The starting design was an 89-residue helical minibinder that rested its second and third helices, and the loop joining them, against the enamine deaminase RidA from Hyphomicrobiales.

Target sequence: MTADFSSIIQRFGVGKRGSLAVVHQGTGYFACTPQAPYDGSLSAAEQTHQLLAKAEGRLAEIGSAKQGLIFCAIMLADMDDYAAMNEVWDEWVSDIAPPARACFQARLASPDMKVEMIMVAATGTV

Starting binder: SPEEFKEFQKKILEFFKYLVKKYGLSEKYIPMMKRLLEQFAGDEDKQEVKNEVMEFVKYVLKKDEKKNGSSKEDAKEFLSEMKKFLDSN

Modelled complex:
Amino acid sequence: MTADFSSIIQRFGVGKRGSLAVVHQGTGYFACTPQAPYDGSLSAAEQTHQLLAKAEGRLAEIGSAKQGLIFCAIMLADMDDYAAMNEVWDEWVSDIAPPARACFQARLASPDMKVEMIMVAATGTV
Amino acid sequence: SPEEFKEFQKKILEFFKYLVKKYGLSEKYIPMMKRLLEQFAGDEDKQEVKNEVMEFVKYVLKKDEKKNGSSKEDAKEFLSEMKKFLDSN
Repeated sequence: MTADFSSIIQRFGVGKRGSLAVVHQGTGYFACTPQAPYDGSLSAAEQTHQLLAKAEGRLAEIGSAKQGLIFCAIMLADMDDYAAMNEVWDEWVSDIAPPARACFQARLASPDMKVEMIMVAATGTV
Repeated sequence: SPEEFKEFQKKILEFFKYLVKKYGLSEKYIPMMKRLLEQFAGDEDKQEVKNEVMEFVKYVLKKDEKKNGSSKEDAKEFLSEMKKFLDSN
């Protein structure tokens, strides 16, 4: 018998190449970028503000909130932006217990993108 | 086809222009939508484009509400019309 994964994985915004988010067994997974069109003239701090605003919307869509974050991988195009990104991040998590976190440099999909995040969150209505 | 993808993008831009004017939003968002559509490589499926367009529309409506005080009812209508347009194309 072939298992039917559509009954145990909820998917949001399903396209040919990927989904905007997925939820499995009370855990949600998604990646988040700054707001397209990507604008390389915006600072890393401005792009992080855009990204976290989108992330809040995605978290709500999957039945979560920033308090439900479990893990966040933060990728910077340039580690010189570490302090500027953290200034925005630290304020954003200042009212919660923050998730487990990693931050590292990576070549991102667009030269205009300075930050991208991968988020894992607990989901549920409680 | 590439021609169908290009025509789809043109339809999106024209409908967005119409909604911006109908609901009195700043015209500055029109060239931003054009840049967003131009950032696609052309090998995306329509749903990938629809996802990005809807994210941008939500961003615009939130930014415009904060700055200009647009009504929540108008923002909901704008969003609904864009979604209906995208669902039918």

All structures and outcomes here were computed, by comparing predicted interfaces, and none was measured.

The binder's Arg35, Leu36, Gln39 and Phe56 gathered around target Pro37, with Tyr59 against target Gln35. Binder residues Asp43, Asp45, Gln47, Glu48 and Asn51 followed the target loop from Gly13 to Arg17, and binder Glu55 formed a salt bridge with target Arg58. Each design was compared with the template, meaning the best design up to that point.

The substitution set E48Q, F56I and Y59E was predicted to underperform the template by a wide margin. In the template, these third-helix residues had hydrogen-bonded to the backbone of target Arg17 and packed against target Pro37 and Gln35, respectively. The variant found no reliable placement, and no single edit could be blamed.

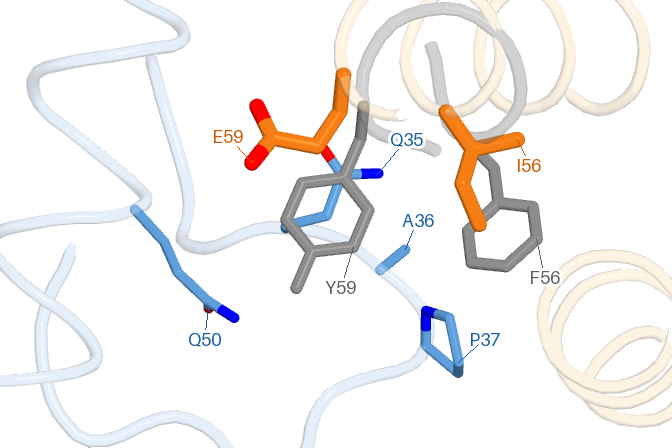
F56I and Y59E near target Gln35, Ala36, Pro37 and Gln50, with old side chains gray, new ones orange and target residues blue. Throughout, dashed lines are the polar contacts of just the one model drawn; the text goes by what most predictions agree on, which may be fewer bonds.

With E55D, binding was expected to increase. The shorter acid on the third helix kept the salt bridge to target Arg58 and added packing against target Lys54, so it may have fitted more closely beside these basic helix residues. This design became the template.

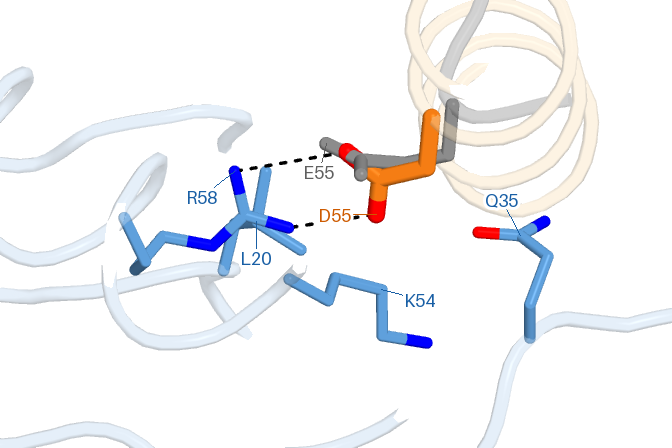
E55D with target Leu20, Gln35, Lys54 and Arg58.

Grafting D45L onto the template loosened its predicted grip. The loop aspartate had lain against target Gly15 and Lys16 and hydrogen-bonded to the Lys16 backbone, whereas leucine only packed against Lys16. Binder Glu48 picked up the lost contacts, but the result suggested that this exposed backbone was better served by a polar partner at position 45.

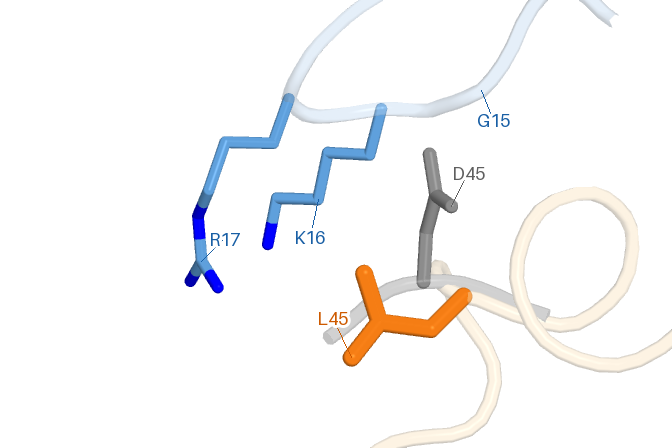
D45L beside target Gly15, Lys16 and Arg17.

F56Q fell far short of the template in the prediction. Glutamine made a hydrogen bond to target Gln35 but gave up the phenylalanine's packing on Pro37, and binder Arg35 lost a bond to the backbone of target Tyr38. Aromatic rings pack well against proline, and a polar contact was apparently a poor substitute.

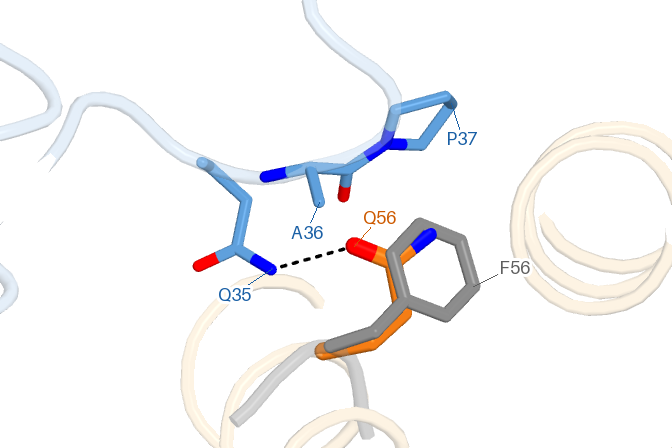
F56Q with target Gln35, Ala36 and Pro37.

For E52L, binding was expected to drop sharply. The glutamate on the third helix had only grazed target Ala36 and Tyr38, yet with leucine the binder had no dependable pose. Such faint contacts did not explain so large an effect.

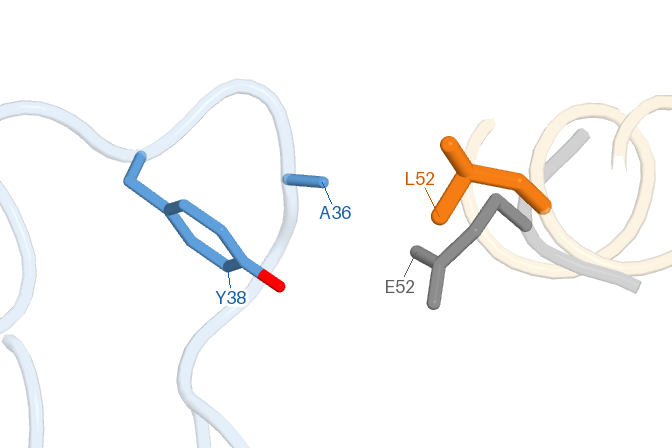
E52L near target Ala36 and Tyr38.

Introducing L36F greatly weakened the modelled hold on the target. Leucine on the second helix had nestled against target Ala36 and Pro37, and the variant could not be placed with confidence. The larger, more rigid ring may have lacked room there.

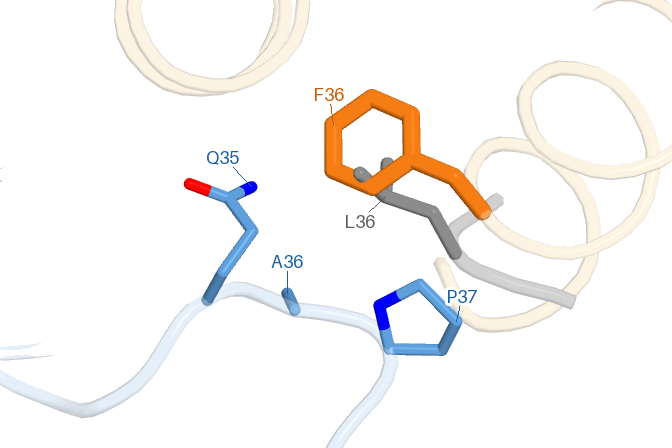
L36F with target Gln35, Ala36 and Pro37.

The combination of L36A, D45A and E52D was predicted to underperform the template. Binder Ala36 still reached target Pro37 but lost the neighbouring alanine, binder Ala45 merely brushed target Lys16, and Asp52 made no lasting contact. Binder Phe40 and Glu48 filled some of the gaps. All three side chains had shrunk, and their effects could not be separated.

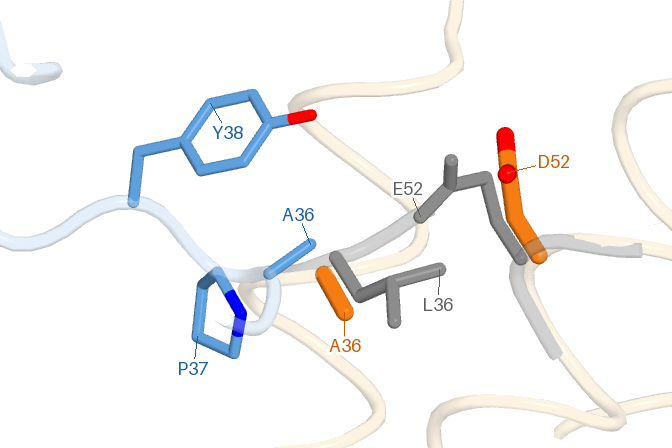
L36A and E52D near target Ala36, Pro37 and Tyr38.

Once P2R and E44Q were included, expected binding rose. Position 2, on the first helix, stayed clear of the target, while loop position 44 traded a glancing contact with target Arg17 for one with Lys16. Nearby, binder Gln39 and Phe40 gained packing on target Tyr38, and Phe40 also reached target Ala36. The benefit was probably indirect and could not be assigned to either edit. Both passed into the template.

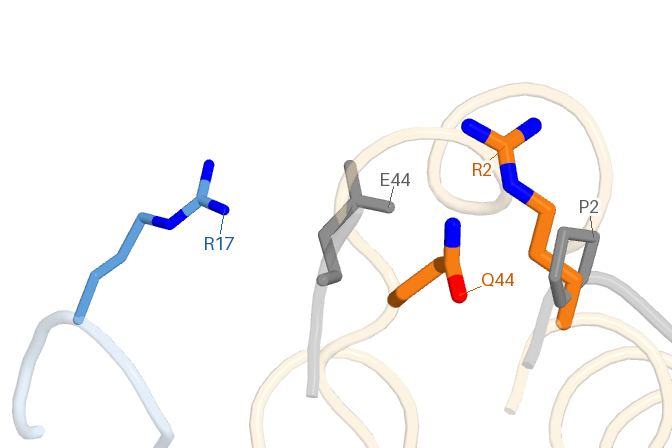
The design carrying E44Q and P2R, with target Arg17.

Adding F40L and D45W loosened the predicted grip. Leucine on the second helix no longer reached target Ala36 or Tyr38. Tryptophan packed on target Lys16 but lacked the aspartate's hydrogen bonds to the Lys16 and Arg17 backbone, and binder Gln47 lost target Gly13 and Val14. Either edit could have been costly, though the pattern at position 45 echoed the leucine and alanine variants.

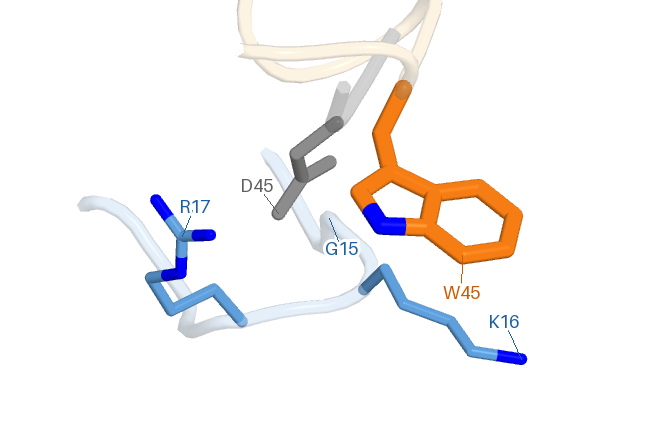
D45W beside target Gly15, Lys16 and Arg17.

S88A was predicted to roughly match the template. This position on the fourth helix made no sustained target contact as either serine or alanine, and the edit was not kept.

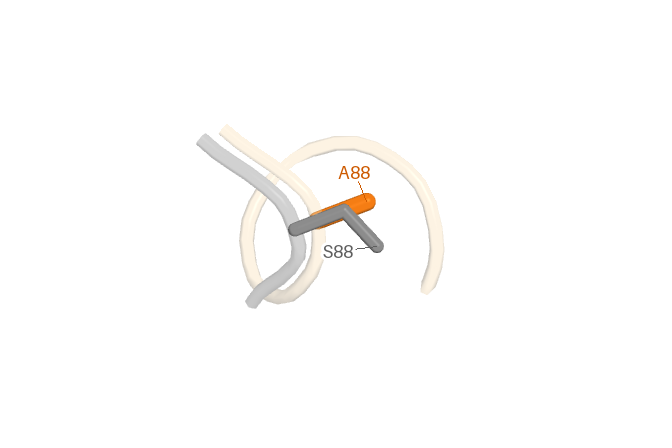
S88A, with no target residue close enough to be drawn.

With E52V, binding was expected to fall steeply. In this template, the glutamate lightly touched target Gln35, Ala36, Tyr38 and Lys54. Valine, like leucine earlier, left no trustworthy pose, hinting that a hydrophobic group did not suit this spot near a lysine.

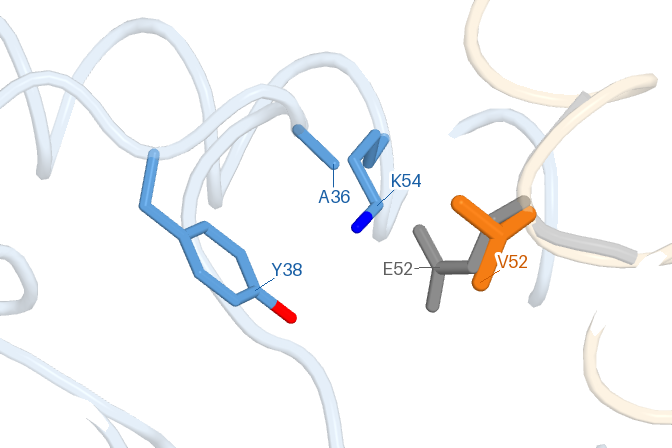
E52V laid onto the earlier design's pose, near target Ala36, Tyr38 and Lys54.

Placing E52D alone on the template weakened its modelled hold, though less severely. Aspartate kept the charge but lost the glutamate's light contacts. Binder Gln39 also let go of target Tyr38, and Phe40 of target Ala36, while Glu48 gained a salt bridge to target Arg17. Together, the variants suggested that position 52 needed both negative charge and reach.

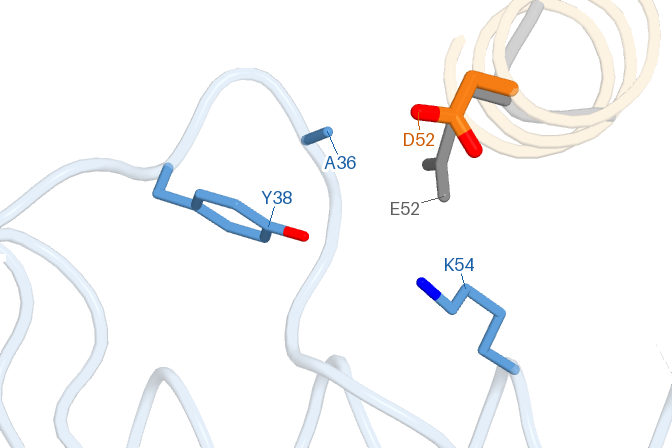
E52D near target Ala36, Tyr38 and Lys54.

The pair E52L and Y59N was predicted to trail the template badly. Leucine skimmed only target Gln35 and Ala36, losing Tyr38 and Lys54, while asparagine packed against Gln35 as the tyrosine had. Since E52L had been very costly alone on an earlier template, it was the likelier cause.

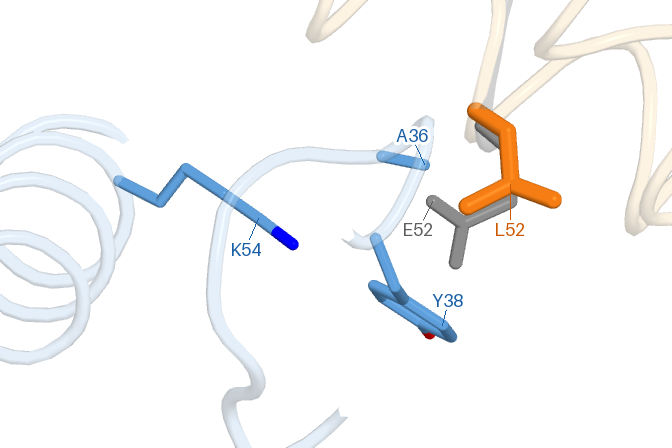
E52L with target Ala36, Tyr38 and Lys54.

For Q39N, binding was expected to decrease. The glutamine on the second helix had packed against target Pro37 and Tyr38 and hydrogen-bonded to the Tyr38 backbone. Asparagine held none of these, and binder Phe40 lost its packing too. The same amide, one carbon shorter, evidently could not span the gap.

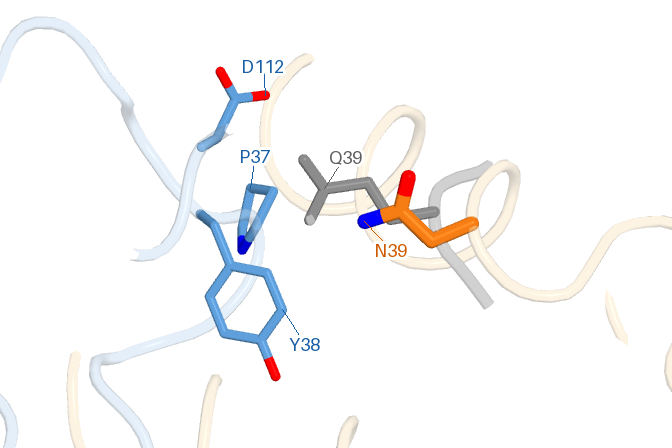
Q39N near target Pro37, Tyr38 and Asp112.

Grafting on G24N, D43S and E81D improved the predicted grip. Positions 24, in a loop, and 81, on the fourth helix, stayed away from the target. Loop residue 43 exchanged its salt bridge with target Arg17 for a hydrogen bond through its own backbone, and binder Glu48 took over the charge pairing. That rearrangement may have helped, although D43S was never tried alone. All three edits entered the template.

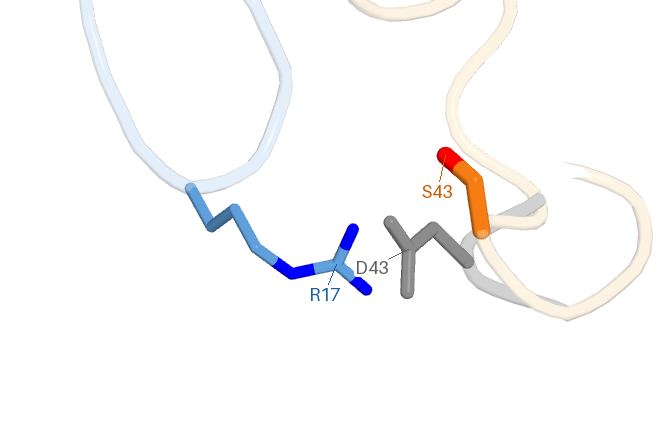
D43S beside target Arg17.

E7A with R35K was computed to perform about as well as the template. Position 7, on the first helix, remained out of contact, and lysine packed on target Pro37 as arginine had, presumably through the hydrocarbon stem they share. Neither edit was kept.

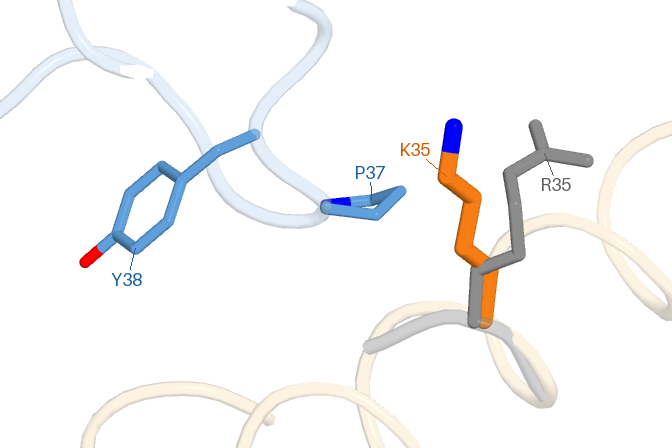
R35K with target Pro37 and Tyr38.

With R35K, S43Y and Y59D together, expected binding declined. Each position kept its contact, with target Pro37, Arg17 and Gln35 respectively. However, binder Glu48 lost its salt bridge to Arg17, even as Glu52 gained one to target Lys54. R35K had appeared harmless before, which pointed toward the other edits without distinguishing them.

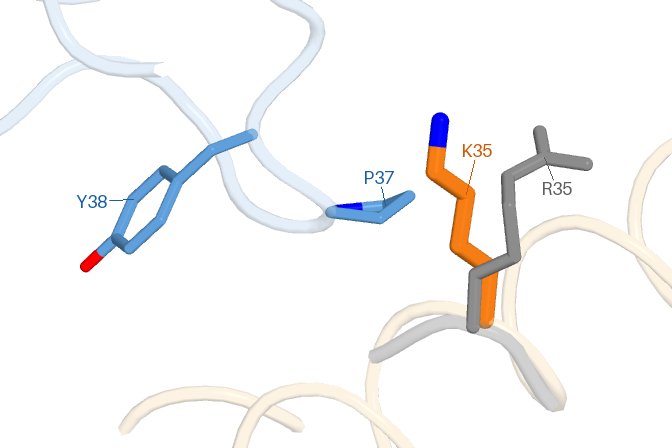
R35K beside target Pro37 and Tyr38.

The best design overall carried P2R, G24N, D43S, E44Q, E55D and E81D. It had a confidently modelled interface and was predicted to bind far better than the start.

Final binder: SREEFKEFQKKILEFFKYLVKKYNLSEKYIPMMKRLLEQFAGSQDKQEVKNEVMDFVKYVLKKDEKKNGSSKEDAKEFLSDMKKFLDSN

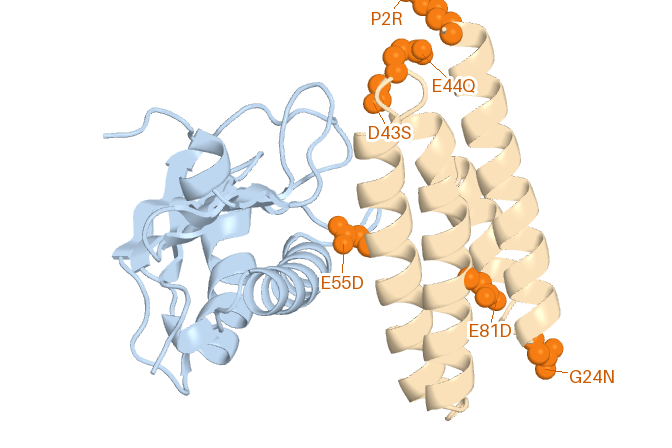
The final complex, with the target pale blue, the binder pale orange and side chains that differ from the start as orange spheres.

The predictions favored a binder that enclosed target Ala36, Pro37 and Tyr38 with closely fitted side chains: leucine at 36, an aromatic ring at 56, and a glutamine at 39 long enough to reach the Tyr38 backbone. Binder Met32, Phe40 and Tyr59 lined this patch and its edge, and position 35 accepted arginine or lysine. Extra bulk at 36, a shorter amide at 39 and glutamine at 56 were disfavored.

Along the target's Gly13 to Arg17 loop, the predictions favored polar partners, with Asp45 and Asn51 bonding to the backbone and Glu48 pairing with Arg17. Every design with a hydrophobic residue at 45 fared worse. On the target helix, they favored a short acid at binder position 55 facing Arg58, beside a salt bridge from binder Lys58 to target Glu61. Position 52 was best left as glutamate despite its sparse contacts, since shortening it lowered predicted binding and making it hydrophobic lowered it far more.